Binder design against the toxin CcdB

The target is the toxin CcdB: MARFDLYKNPSSRSKAISPFLLDVQSDHLGNLISRVVIPLTRVTGNYTASKVAQDLSPIFEIEGEQFVLETPLLGAFRTGDLGPAIGTLKNDQERISAALDCLFGAF

The starting minibinder is: DSLPLRILKRLLSSAEALGDKEVTALFAKAVSLAQAIEDSGDDSPRNRRRSRAALGAGRRFLTTGDFTFTDPDN

Computed backbone of the complex, before any changes:
Amino acid sequence: MARFDLYKNPSSRSKAISPFLLDVQSDHLGNLISRVVIPLTRVTGNYTASKVAQDLSPIFEIEGEQFVLETPLLGAFRTGDLGPAIGTLKNDQERISAALDCLFGAF
Amino acid sequence: DSLPLRILKRLLSSAEALGDKEVTALFAKAVSLAQAIEDSGDDSPRNRRRSRAALGAGRRFLTTGDFTFTDPDN
């Protein structure tokens, strides 16, 4: 379990809309009962975003489909409820970090 | 609520629901201070600095694992 690992969303309520969760919690926080994750929501239809919105909520390609990182919807998940990592966005860490900075860094 | 305060409250609520006492304690302190400053309407430079420290706790926790939060007035 590492920062920027991808997981299948275990929630039956939301997985149809947001099939993946991205782990954004520091690797220094191992063995906590929870991890902070951000849902990745399938891009559909007429999605249009300004550059500012794309900085806060960037889009990633996963398995040939596009997903928006819903940075403002971050939340904690029980570590034991996350299954095995199915991939990683580590190579995209600069864009993800910039999104977190956009969310918090106006301060 | 400002966007950063709403995000802090979301993190707090999630940690409480999962029973994560350490994360809960961190964000409860940050939310309490930030909320009190916003509710007061006191826009002094002193309170702006305190509000920034409280709202930044989420970023520091995610990026460095820092569980500390200190009111700059302490």

Every structure and every effect on binding described here is computed rather than measured.

What does L55R + F61G, in the binder's third helix, do to the starting design?

Result: A large predicted loss of binding. Binder F61 rests against target Q25, L29 and L32, while binder L55 only grazes target F104. The variant has no reliable pose. Glycine removes the aromatic ring and may loosen the helix, but this pair cannot separate the two substitutions.

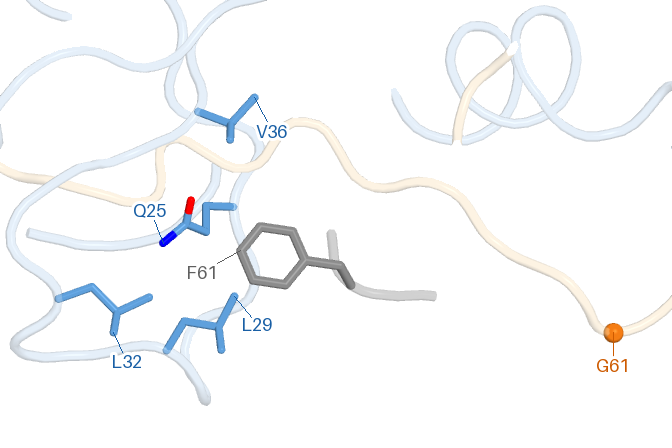
F61G, overlaid on the earlier pose, with the old side chain gray, the new residue orange and target Q25, L29, L32 and V36 blue. In every panel, a dashed line is a polar contact in that particular model; a bond that most other predictions lack is treated as absent in the text.

How does the binder fare with D20N + L62P?

Result: The pair is predicted to diminish binding sharply. Binder D20, in a loop, hydrogen-bonds to target S34. Binder L62, in the third helix, nestles against target V24, Q25, V36 and F104, and its backbone bonds to target R3 and S26. No dependable pose emerges, possibly because proline distorts that backbone.

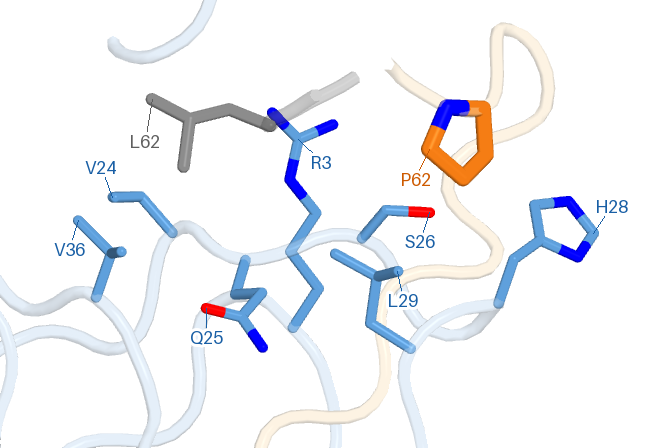
L62P, overlaid on the earlier pose, near target R3, V24, Q25, S26 and V36.

What if G58F adds a ring to the third helix?

Result: Predicted binding is about the same. Glycine hardly reaches target F104, whereas phenylalanine meets both it and target L74. Contacts shift elsewhere, and losses such as binder L62's bond to target R3 may offset the added packing. The substitution is not kept.

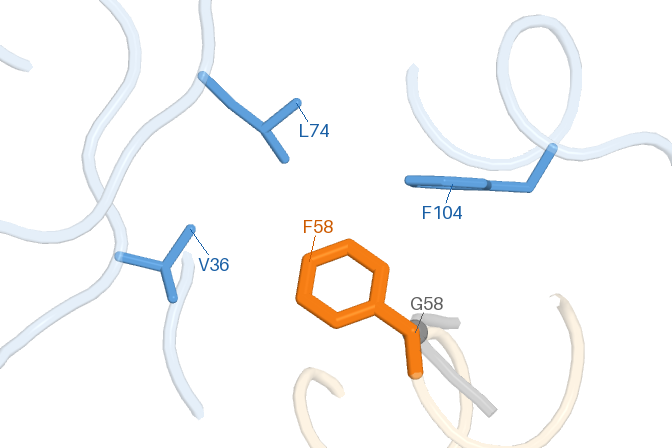
G58F with target V36, L74 and F104.

What comes of K29S + L55M?

Result: Little change in predicted binding, so the starting design stays. Binder position 29, in the second helix, has no lasting contact with the target as either residue. Methionine at binder position 55 lies against target F104, which leucine only brushes, but the pair shows no net benefit.

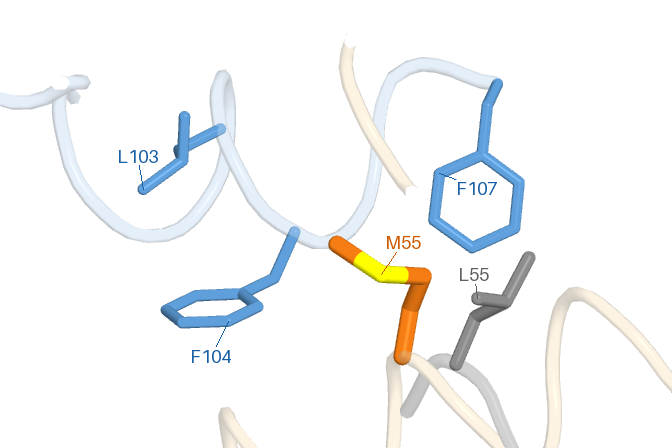
L55M with target L103, F104 and F107.

Where does L11K + G65Y lead?

Result: The design is predicted to bind far worse. Binder L11, in the first helix, sits on target V36 and L74, and binder loop residue G65 skims target S26, H28 and L29. The variant cannot be placed reliably. A charge on a hydrophobic patch is a plausible cause, though tyrosine could also crowd the loop.

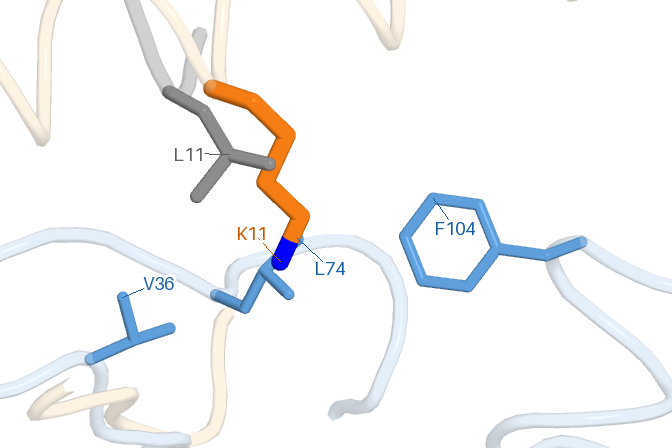
L11K, overlaid on the earlier pose, near target V36, L74 and F104.

What about L3I + R10I, both in the first helix?

Result: A predicted loss. Binder L3 touches target L103, while binder R10 lies along target L73 and hydrogen-bonds to the backbone of target L74. An isoleucine side chain cannot make that bond, which may matter, but the new pose is too uncertain to tell.

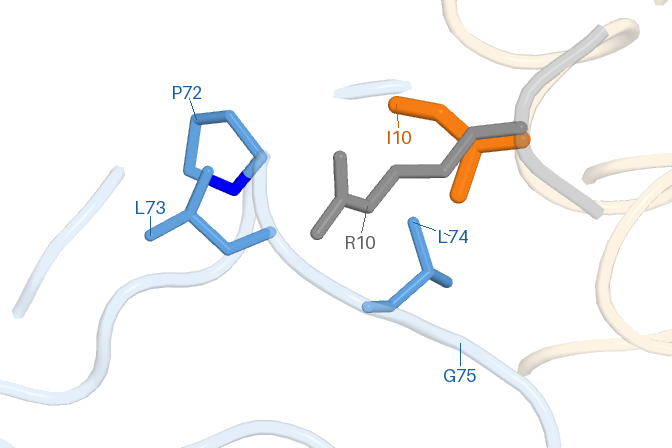
R10I, overlaid on the earlier pose, near target P72, L73, L74 and G75.

What happens when I7A shortens a side chain in the same helix?

Result: It is predicted to boost binding greatly, making this the best design so far. Isoleucine contacts target P72, L74, L103 and F104, and alanine keeps only the last two. However, binder L3 now reaches target L56 and P72, and binder L8 reaches target F104. The smaller residue probably lets the helix settle better, so a side chain with many contacts can still be too large.

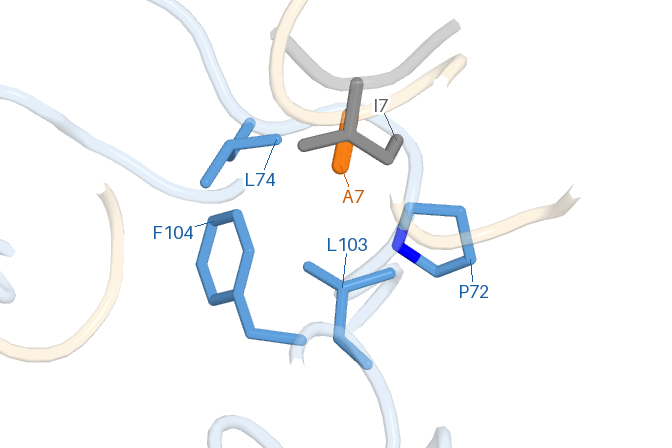
I7A with target P72, L74, L103 and F104.

With I7A carried forward, what does L55R do alone?

Result: Predicted binding holds level, and the substitution is left out. Unlike leucine, arginine rests on target F104 and bonds to its backbone, but binder F61 and F67 lose touch with target L32. This points to F61G as the likelier cause of the earlier loss, although the background now differs.

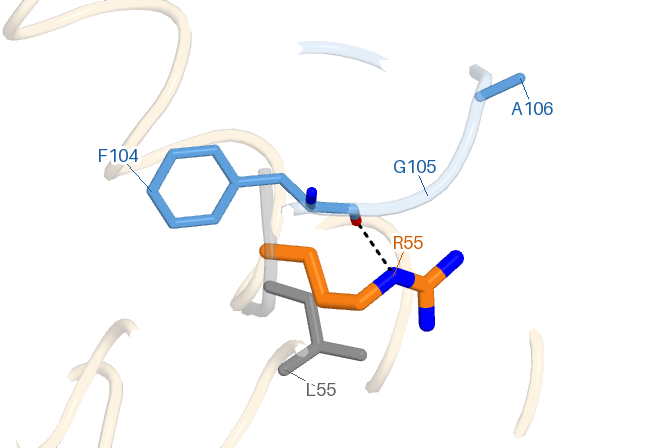
L55R with target F104, G105 and A106.

How does L11I + T63D compare with the best design so far?

Result: A large predicted gain, and both substitutions are kept. Binder I11 retains target V36 and L74 while giving up target F104. In the third helix, where binder T63 makes a backbone hydrogen bond to target S26, aspartate forms a salt bridge with target R3. Binder R59 also gains target S97 and L100, though it nears the positive target R3. The new acid may ease that repulsion, but either substitution could drive the gain.

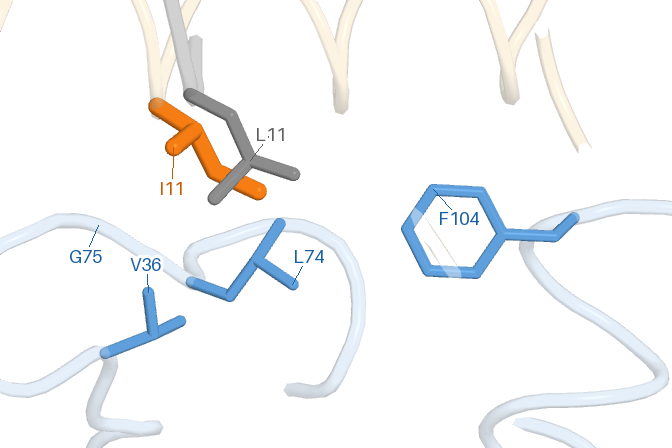
L11I with target V36, L74, G75 and F104.

What follows from adding L18A + F67L?

Result: The design is predicted to bind better and becomes the best design so far. Binder L18, in the first helix, contacts target A76, F77 and R78. Alanine keeps only the arginine, adding a backbone hydrogen bond to it, and nearby binder D20 gains a bond to target N31. Binder loop position 67 has no persistent contact before or after. A closer fit around the alanine is plausible, though its effect is not isolated.

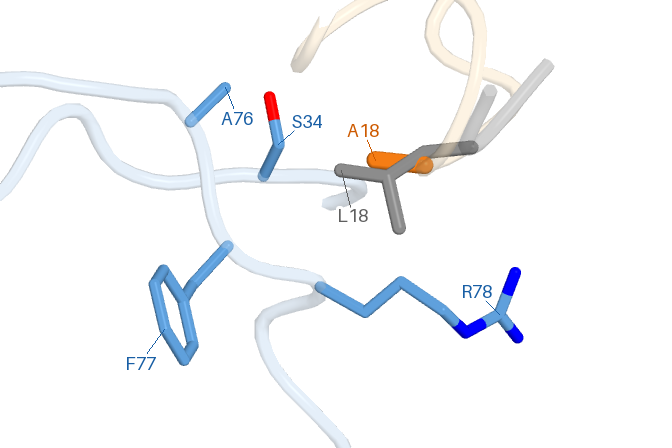
L18A with target S34, A76, F77 and R78.

What is the effect of I11F + D20S?

Result: Binding is predicted to diminish greatly. Phenylalanine extends beyond target V36 and L74 to G75 and A76. Serine keeps the bond to target S34 but loses target N31 and I33. Binder L3 also leaves target L56, and binder A18 stops packing against target R78, suggesting that the ring displaces the helix while the loop loses some grip.

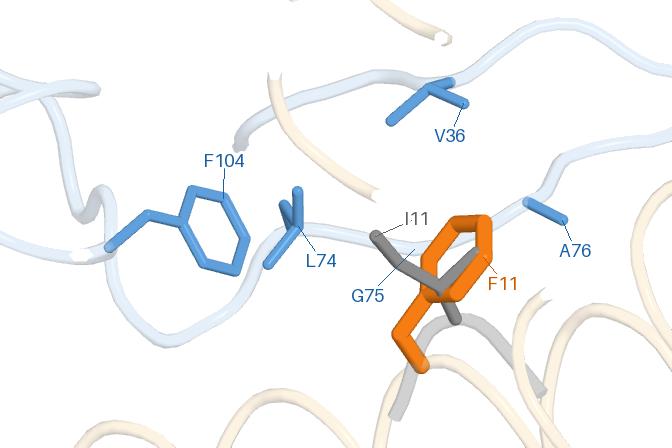
I11F with target V36, L74, G75, A76 and F104.

Does R52N, in the third helix, change anything?

Result: Essentially no predicted change, and arginine stays. Binder R52 leans on target F107, whereas asparagine finds no regular partner, and binder L8 regains target F104. The arginine's contact therefore appears dispensable.

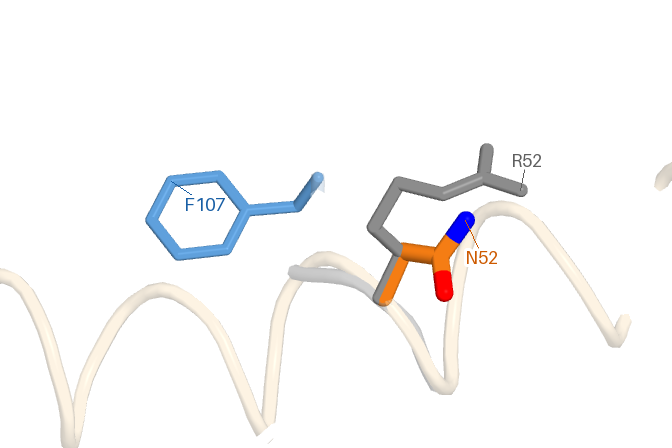
R52N with target F107.

How does I11Y + D63S turn out?

Result: It is predicted to bind much worse. Tyrosine spreads onto target G75 and A76 as phenylalanine does, and binder L3 and A18 lose the same packing. Serine gives up the salt bridge to target R3. Excess bulk and the missing charge are both reasonable explanations.

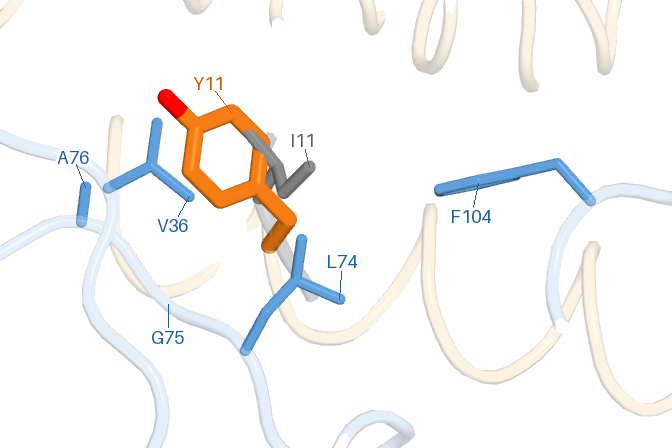
I11Y with target V36, L74, G75, A76 and F104.

What if A18E places an acid beside target R78?

Result: Predicted binding barely moves, so alanine remains. Glutamate keeps the backbone bond to target R78, adds a salt bridge to it and touches target F77. It also approaches target D81, whose like charge may cancel the benefit.

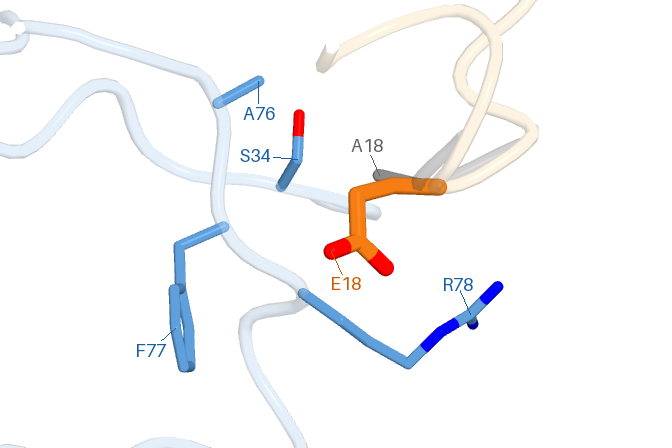
A18E with target S34, A76, F77 and R78.

What do the smaller side chains of V23A + L62V bring?

Result: A predicted loss. Binder V23, in the second helix, only brushes target N31 and S34, and alanine has no lasting contact. At binder position 62, valine keeps target S26 and V36 but trades target R3 and F104 for V24 and Q25. It may be too short to span the site as leucine does, though V23A could contribute.

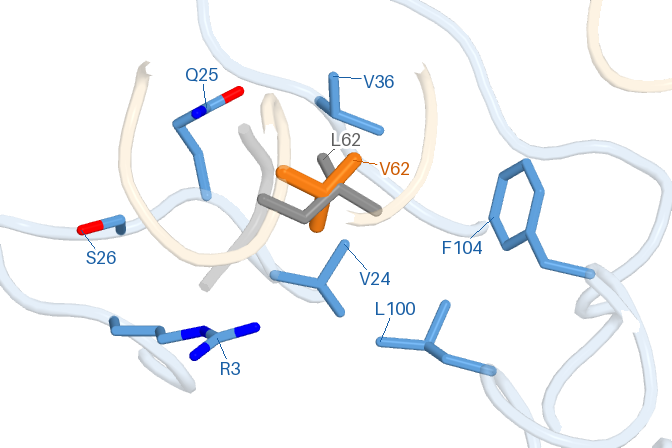
L62V with target R3, V24, Q25, S26, V36 and F104.

How does the binder respond to L62K?

Result: The substitution is predicted to diminish binding severely. Lysine reaches target L100 and forms a salt bridge with target D101, but abandons target V36 and F104 and the backbone bond to target S26. Binder I11 also loses target V36. The new charge pair apparently cannot replace leucine's hydrophobic fit and backbone pairing.

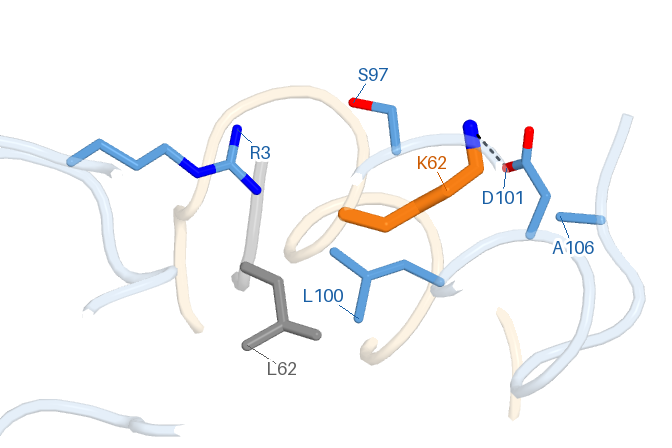
L62K, with the old binder overlaid on the new pose, near target R3, S97, L100 and D101.

The best design overall carries I7A + L11I + L18A + T63D + F67L. It has a confidently modelled interface and is predicted to bind far better than the start: DSLPLRALKRILSSAEAAGDKEVTALFAKAVSLAQAIEDSGDDSPRNRRRSRAALGAGRRFLDTGDLTFTDPDN

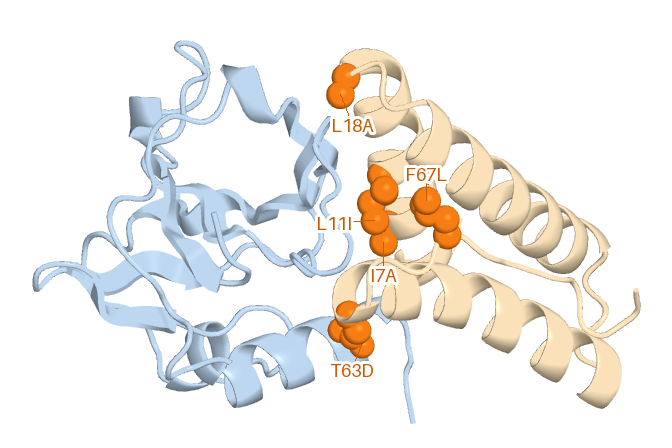
The whole final complex, with the target pale blue, the binder pale orange and side chains that differ from the start as orange spheres.

What, then, does CcdB want from a binder? Along the binder's first helix, the predictions favor modest side chains against the target's hydrophobic surface. Alanine at position 7, facing target L103, has the clearest support. Position 11 appears to suit an aliphatic residue such as isoleucine against target V36 and L74, and alanine suffices at position 18 beside target R78. The favored designs also keep polar anchors, with binder R10 bonding to the backbone around target L74, and binder D20 to target N31 and S34.

In the binder's third helix, the predictions favor leucine at position 62, which spans target V36 and F104 while its backbone pairs with target S26. Around it, the best design holds binder F61 against target Q25 and matches charges, pairing binder R59 with target D101 and binder D63 with target R3.

The predictions disfavor isoleucine at binder position 7 and lysine at 62. Less certainly, because they come from paired substitutions, they also argue against lysine or aromatic rings at binder position 11, glycine at 61, proline or valine at 62, and replacing the charged residues at 10, 20 and 63. Extra contacts from binder positions 18, 55 and 58 bring no predicted gain, so how the whole binder seats seems to matter more than how much any one side chain touches.